# Reading a minibinder interface on a clostridial hydrolase

The target is 2-hydroxy-6-oxononadienedioate/2-hydroxy-6-oxononatrienedioate hydrolase from Clostridia, possibly just one domain of it. The site lies on strands near its N-terminus and on neighbouring loops.

Target sequence: MTIPVDKFVNFQGSMIHYLICGAENPGGWVILLHGKRFSAKDWQESSLLDQLEKENHKVLALDLPGYGLSEKLSTEKNFEDFIFEFSKQLTLPAFHLIGPSFSGEISLKFAIKYPELLLSLTLIDSINVDQYEKQLNEIAAKTLIVWGKEDQIAPYNYALLLKDKIPNSQLLTFDHLGHTCYFDDMATFSQNILLFLR

Starting binder, 89 residues: MKLNEEFRRFLMIIFVRFAFRLPRKMERGDGGDGEDEESDDEFEEFLRNNPQFLKEFKRFISNGGEVSLEEFSDISDEDLLKLLEFLKK

Computed backbone of the complex, before any changes:
């Protein structure tokens, strides 16, 4: 099992933490965001980081500001704008972005505002999707939509809306799982992610 | 006493947080107000009395405030216990 490296950077006066593993490879960078009750450490405790590294990806699991080991930002800033500026500070090339739950909303907003930075988009059990219905067709990135059909927090009809409106999209469903489907069946989730990111 | 890797990591993270604070104090002259200012003065004295931590602090400054925790692998358990004693104050 590869041990990710803890990194800390000064972002505009705030300490931001992330985990990093893998090397610069043809598969490209993968930025993993986390759900509201989770952090980058939860990805480290999964098998996904190792699998992504074996598939030639450089992986960055981010603690969003105010979460995990990251400080809150000193100024008001939307998380999608933070991710843009953070990626520029680290001089990252275009990357794959993977976001569950509230980070699914963040990832969706990032894809609308900064499409040139995305190699691909993965939206997992994302909240508030209906608020962006008129903008979903603007998402140019190839997109994987991942949903538990029994999700009581992010309704399954959001997955259908995303699939209908995002031009280049695929849908992966878990018939009997809910809001944490991607962790509850990591084997199925990771296999589909790895194929999608190729 | 020997420290397990998780507790070593915890202490190193706390050191990093102090190291981030100290340059911000230096930019404001003699420091800010209140409890954090007194803690920062004690941290400066801690660095002066603990050369291995001072070495890592200087590396942190030279790298523009970016750090990887693996860079602290050379700090012994005995030195980390000195950091723990400082934190208990």
């Amino acid at each position: 099992m590869t041990i990710p490296v803890d990194k800390f950077v000064n972002f505009q006066g705030s300490m931001i933490h992330y985990l990093i593993c893998g090397a610069e490879n043809p598969g490209g960078w993968v930025i993993l965001l986390h759900g509201k009750r989770f952090s980058a450490k939860d990805w480290q405790e999964s098998s996904l980081l190792d699998q992504l590294e074996k598939e030639n990806h450089k992986v960055l699991a981010l603690d969003l500001p105010g979460y995990g080991l990251s400080e809150k930002l000193s100024t008001e800033k939307n998380f999608e704008d933070f991710i843009f500026e953070f990626s520029k500070q680290l001089t990252l090339p275009a990357f794959h972005l993977i976001g569950p739950s509230f980070s699914g909303e963040i990832s969706l907003k990032f894809a609308i505002k900064y499409p040139e930075l995305l190699l691909s988009l993965t939206l997992i059990d994302s909240i508030n999707v209906d608020q962006y219905e008129k903008q979903l067709n603007e998402i140019a990135a190839k997109t994987l939509i991942v949903w538990g059909k029994e999700d009581q927090i992010a309704p399954y009809n959001y997955a259908l809306l995303l699939k209908d409106k995002i031009p280049n999209s695929q849908l992966l469903t878990f018939d009997h799982l809910g809001h944490t489907c991607y962790f509850d069946d990591m084997a199925t989730f990771s296999q589909n992610i790895l194929l999608f990111l190729r | 006493m020997k420290l397990n890797e998780e507790f070593r990591r915890f202490l190193m993270i706390i050191f990093v947080r102090f190291a981030f604070r100290l340059p911000r104090k230096m930019e404001r002259g003699d420091g800010g107000d209140g409890e954090d200012e007194e803690s920062d003065d004690e941290f400066e004295e801690f660095l002066r009395n603990n050369p291995q931590f001072l070495k890592e602090f200087k590396r942190f400054i030279s790298n523009g405030g970016e750090v990887s925790l693996e860079e602290f692998s050379d700090i012994s358990d005995e030195d980390l216990l000195k950091l723990l004693e400082f934190l208990k104050k």

Every structure and binding outcome here comes from computation, and none has been measured. The binder lays its first helix across the site and pairs a short strand with the target's sheet. Changes always refer to the binder. Each candidate is built on and compared with the reference, the best design so far.

## Helix 1 and the pairing strand

Is the R17K, E70D candidate predicted to retain less affinity than the reference?

Result: No, it holds more, and becomes the reference. K17 in helix 1 still lies against target M15, and D70, just past the strand, against target V5. Both changes keep their charge and trim the side chain. The unchanged contacts neither explain the gain nor assign it to either change.

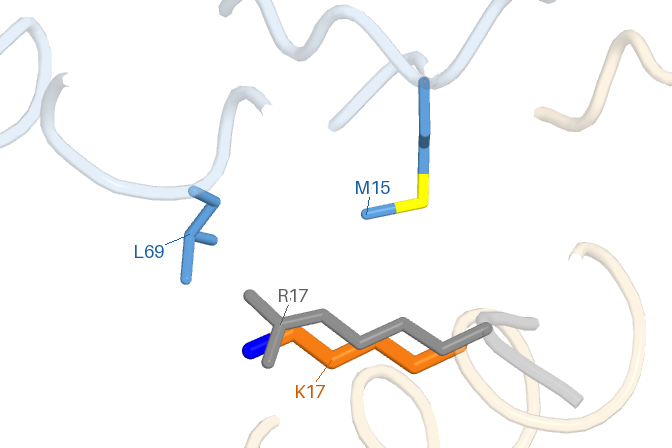
R17K beside target M15 and L69, with the old side chain gray, the new one orange and target residues blue. Throughout, dashed lines are the polar contacts of just the one model drawn; a bond that most other predictions lack is treated as absent in the text.

Would the F20M, V67P candidate be expected to outcompete the reference?

Result: No, it would plausibly lose by a wide margin. F20 in helix 1 covers target N10, G13, S14 and M15, while V67 in the strand packs and hydrogen-bonds backbone to backbone with target F8. The candidate cannot be placed reliably on the target. Proline lacks the amide hydrogen for strand pairing, and methionine lacks a flat ring, so either could be responsible.

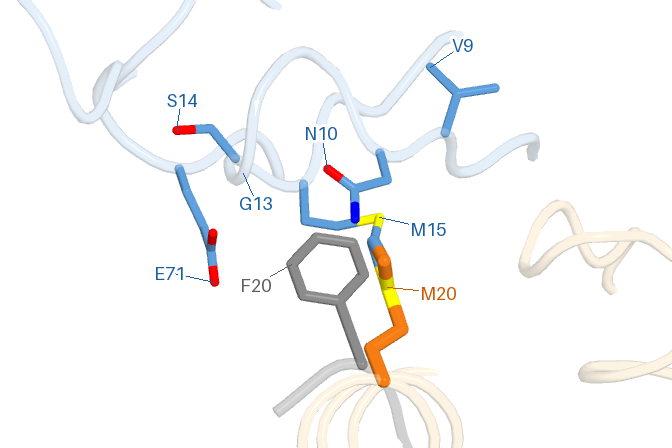
F20M with target V9, N10, G13, S14, M15 and E71.

Does E66S push predicted affinity up or down?

Result: Up, and the change is kept. This strand position touches target V9 before and after. Perhaps a small, neutral side chain sits more comfortably beside valine than a carboxylate does.

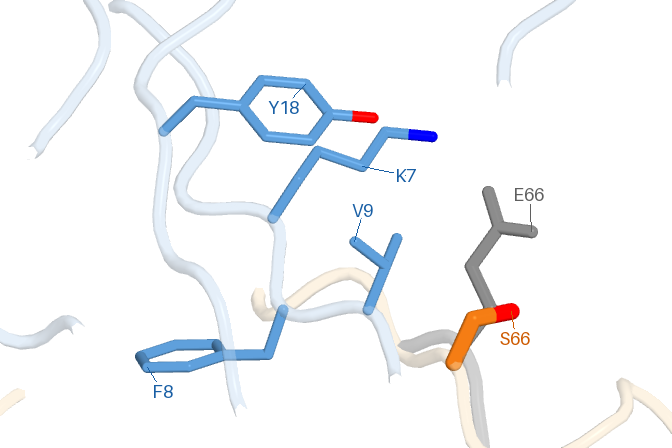
E66S with target K7, F8, V9 and Y18.

Does the F20M, S68N candidate retain less modelled affinity?

Result: Yes, far less. In the reference, F20 spans target F8, V9, N10 and M15, and S68 in the strand rests on target K7. Again, no dependable binding arrangement emerges. F20M is common to both steep drops, suggesting that the ring matters, though it is never tested alone.

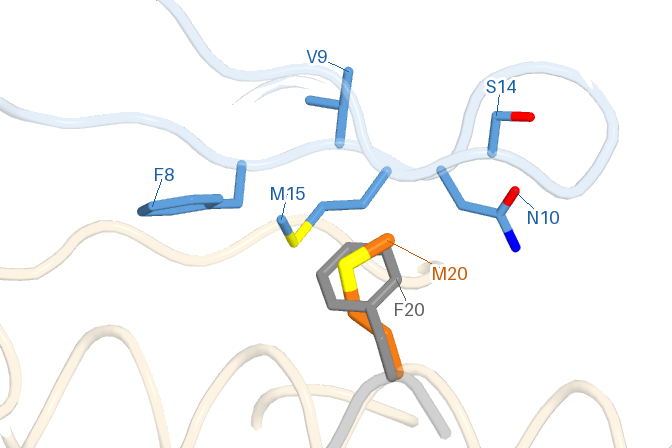
F20M with target F8, V9, N10, S14 and M15.

## The end of helix 1 and its surroundings

Would the R24M, D70Y candidate outcompete the reference in the prediction?

Result: No, it would plausibly fall far behind. R24 hydrogen-bonds to the backbone of target G13 and forms a salt bridge with target E71; methionine can do neither and simply leans on G13. Y70 gives up the contact with target V5, and F20 shifts from target F8 and V9 toward S14. Losing the arginine's polar anchor is a likely cause, but Y70 may share the blame.

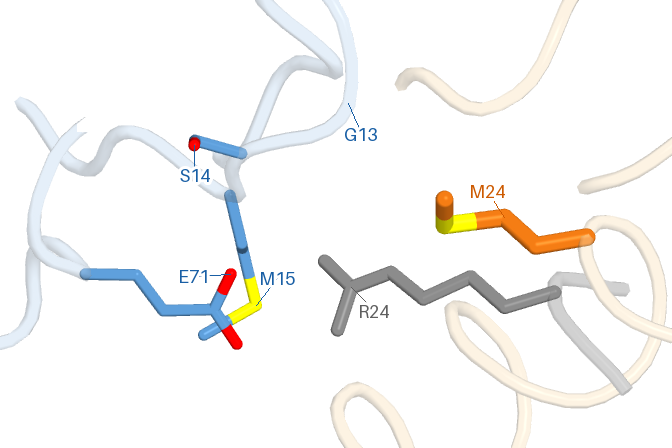
R24M with target G13, S14, M15 and E71.

Which way do P23R and E42A move predicted affinity?

Result: Up, and both are carried forward. Unlike the proline, R23 reaches target N10, and removing proline may also steady helix 1. Position 42 in helix 2 stays clear of the target. Their contributions cannot be separated.

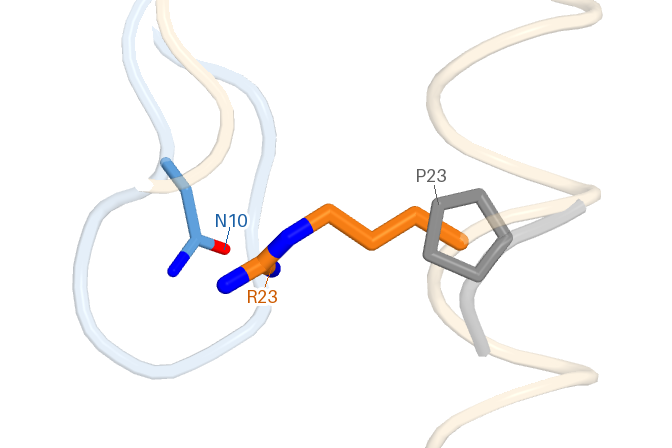
P23R beside target N10.

Is the M26L, S62A candidate predicted to retain less affinity?

Result: No, it retains about the same, so the reference stands. Neither position, in helices 1 and 3 respectively, engages the target before or after.

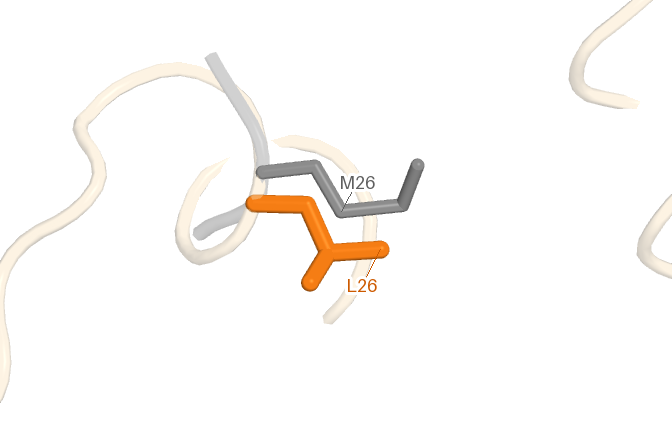
M26L, with no target residue near enough to draw.

Would the R48K candidate be expected to outcompete the reference?

Result: Plausibly not; they look evenly matched, and R48 stays. The swap preserves a positive charge in helix 2, where neither side chain holds the target.

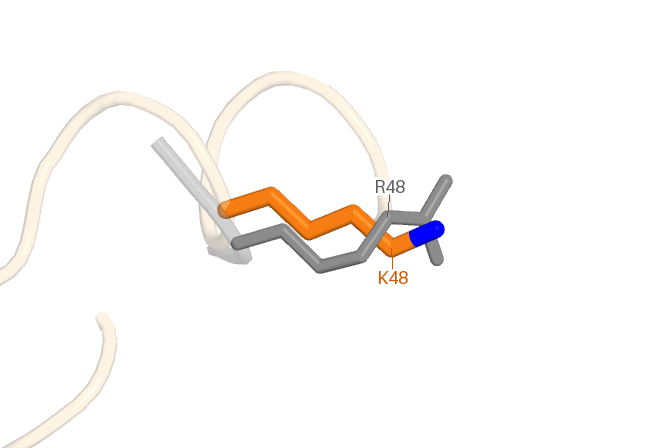
R48K, with no target residue in range.

## The D6 and F8 patch and the helices around it

Do R9E and S66Q raise or lower predicted affinity?

Result: They lower it. R9 in helix 1 forms a salt bridge with target D6, despite lying near the positive target K41. E9 makes no lasting contact and would be expected to repel D6. Q66 still touches target V9, but binder L69 loses target F8. The charge reversal is a plausible cause, although Q66 also restores bulk where serine improves on glutamate.

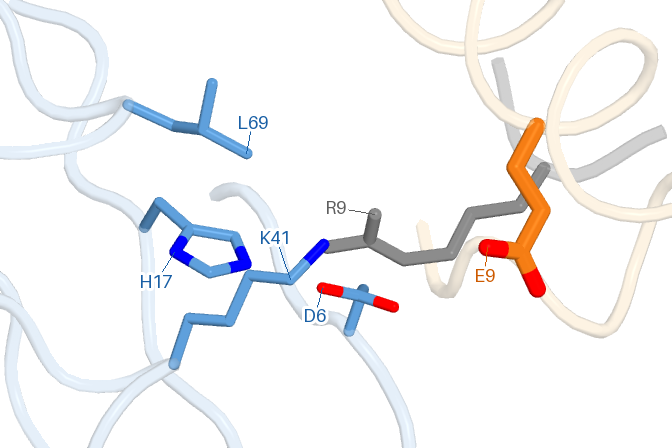
R9E with target D6, H17, K41 and L69.

Does the A19M, E27L candidate retain less modelled affinity?

Result: No, it holds more, and becomes the reference. Both positions are in helix 1, without steady target contacts before or after, and S66 even loses its contact with target V9. The contacts do not explain the gain; the larger hydrophobic content might support the binder's own fold.

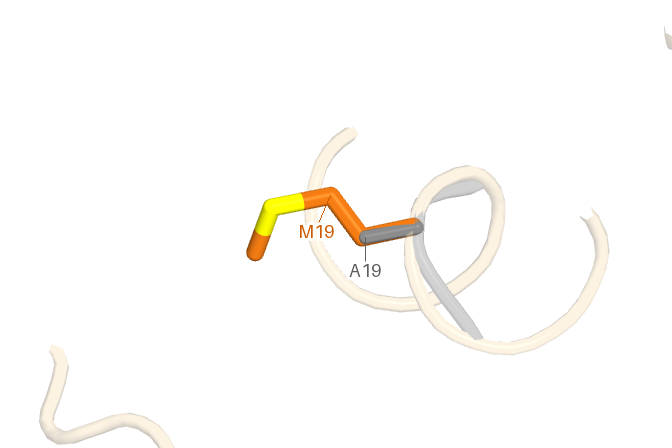
A19M, with no target residue close enough to show.

Would the D36E candidate outcompete the reference in the prediction?

Result: Plausibly not; the two look level, and D36 stays. The acidic side chain in helix 2 grows by one carbon and still has no target partner.

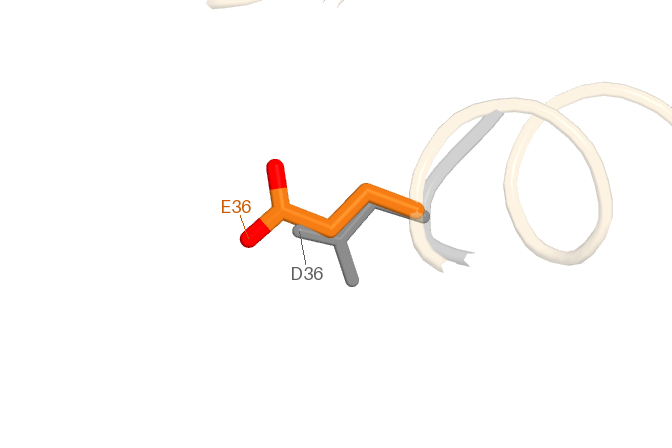
D36E, with no target residue nearby to draw.

Do I13L and L69I push predicted affinity up or down?

Result: Down. Position 13 in helix 1 still meets target F8 and L69. Binder position 69, in the loop after the strand, still packs against target D6 and F8 and keeps its backbone hydrogen bond to D6. With the same partners and the same side-chain sizes, the loss may reflect where one or both side chains branch.

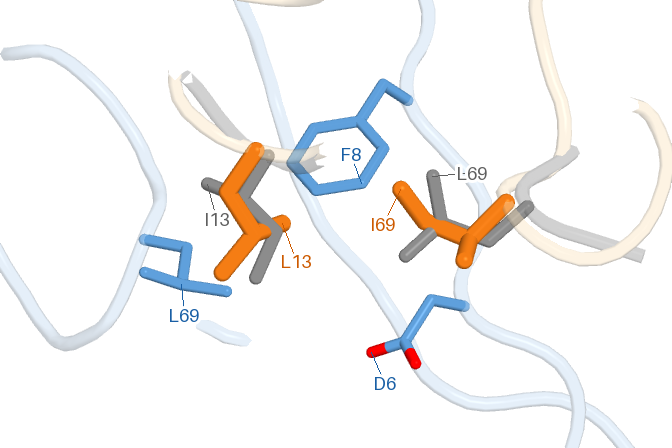
I13L and L69I with target D6, F8 and L69.

## The supporting scaffold and the loop after the strand

Is the E45G, Q52K candidate predicted to retain less affinity?

Result: No, it retains about the same, and is set aside. These positions in helices 2 and 3 remain off the interface, which may be why their added net positive charge matters little.

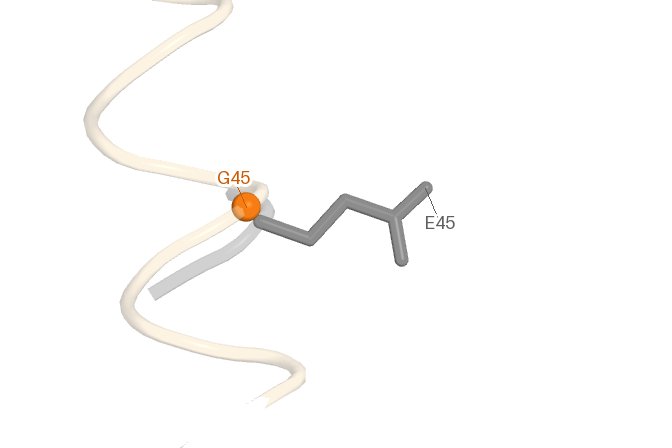
E45G, with no target residue in drawing range.

Would the E37A candidate be expected to outcompete the reference?

Result: Plausibly not; it looks like a tie, and E37 stays. The change removes a helix 2 charge that has no steady target partner.

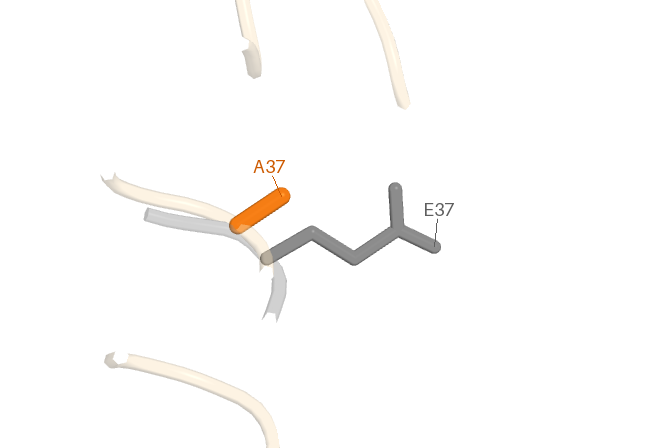
E37A, with no target residue near enough to show.

Which way do G29P and G34E move predicted affinity?

Result: Neither direction, it seems, so the glycines stay. Both changes should restrict the loop between helices 1 and 2, but neither position grips the target in either design.

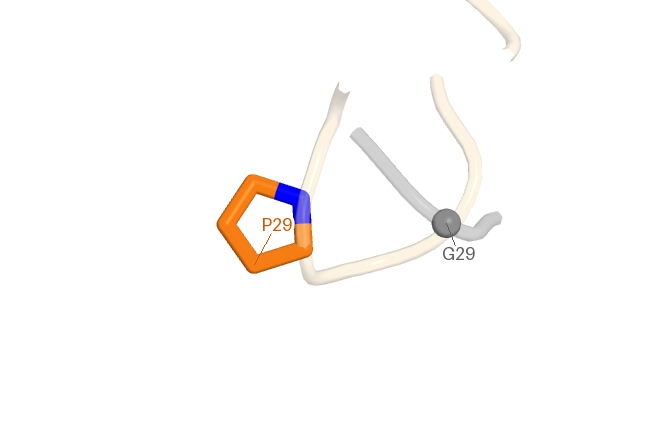
G29P, with the old binder laid onto the new pose and no target residue close enough to draw.

Does the I14Q, L47I candidate retain less modelled affinity?

Result: No, roughly the same, and the reference is unchanged. Neither position, in helices 1 and 2, contacts the target directly. Elsewhere, I13 loses target F8 while R23 regains target N10, a contact that has lapsed in the reference.

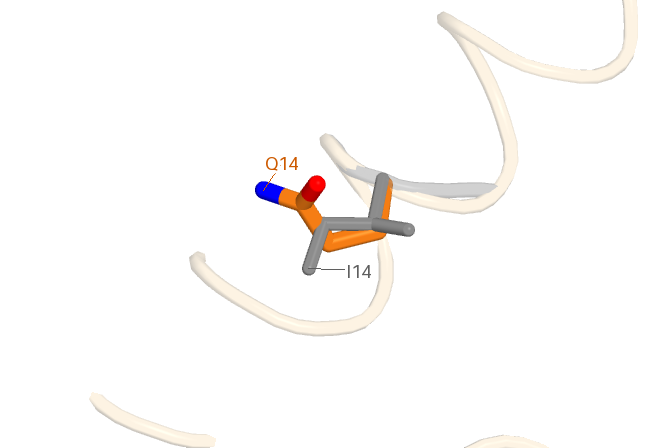
I14Q, with no target residue in range.

Would the L69Y candidate outcompete the reference in the prediction?

Result: No, plausibly it would lose. Y69 keeps the packing and backbone hydrogen bond with target D6 but no longer touches target F8. S66 returns to target V9 without making up the difference. The bulky ring probably fits beside F8 less well than leucine.

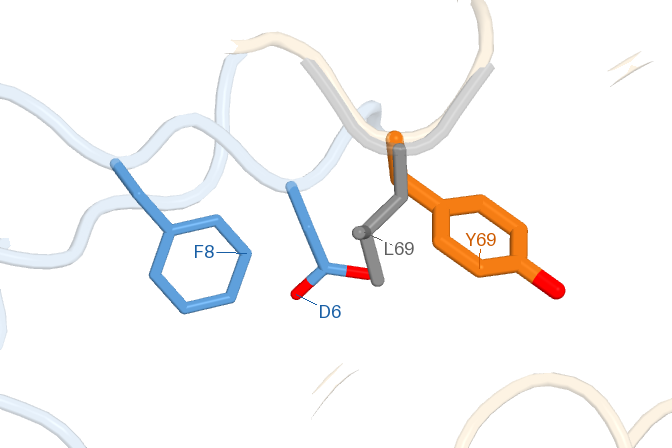
L69Y with target D6 and F8.

## The interface as a whole

The best design is the A19M, E27L candidate, which also carries R17K, E70D, E66S, P23R and E42A. It is predicted to bind far better than the start, with a confidently modelled interface.

Final binder: MKLNEEFRRFLMIIFVKFMFRLRRKMLRGDGGDGEDEESDDAFEEFLRNNPQFLKEFKRFISNGGSVSLDEFSDISDEDLLKLLEFLKK

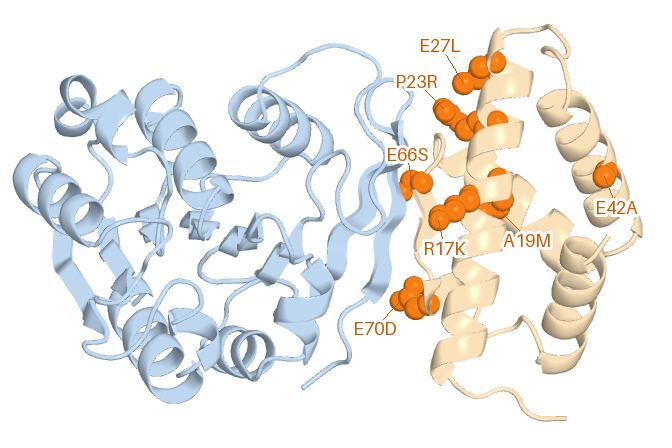
The final complex, with the target pale blue, the binder pale orange and side chains that differ from the start as orange spheres.

The predictions favor a binder that extends the target's sheet, with backbone hydrogen bonds from binder G65, V67 and L69 to target N10, F8 and D6. Target F8 is the hydrophobic centre, surrounded by binder I13, V16, F20, V67 and L69. The favored shapes are an aromatic ring at 20, isoleucine at 13 and leucine at 69, though of these only 69 is tested alone.

Around that centre, the predictions favor arginine at binder 9 for target D6, and at binder 24 for target G13 and E71. Serine suits binder 66, and S68 hydrogen-bonds to target K7. K17 and D70, adopted together, lie against target M15 and V5.

They argue against tyrosine at binder 69 and, on the evidence of paired changes, against proline in the strand, methionine at 20 or 24, and an acid facing target D6. Most changes away from the interface leave predicted affinity about where it is.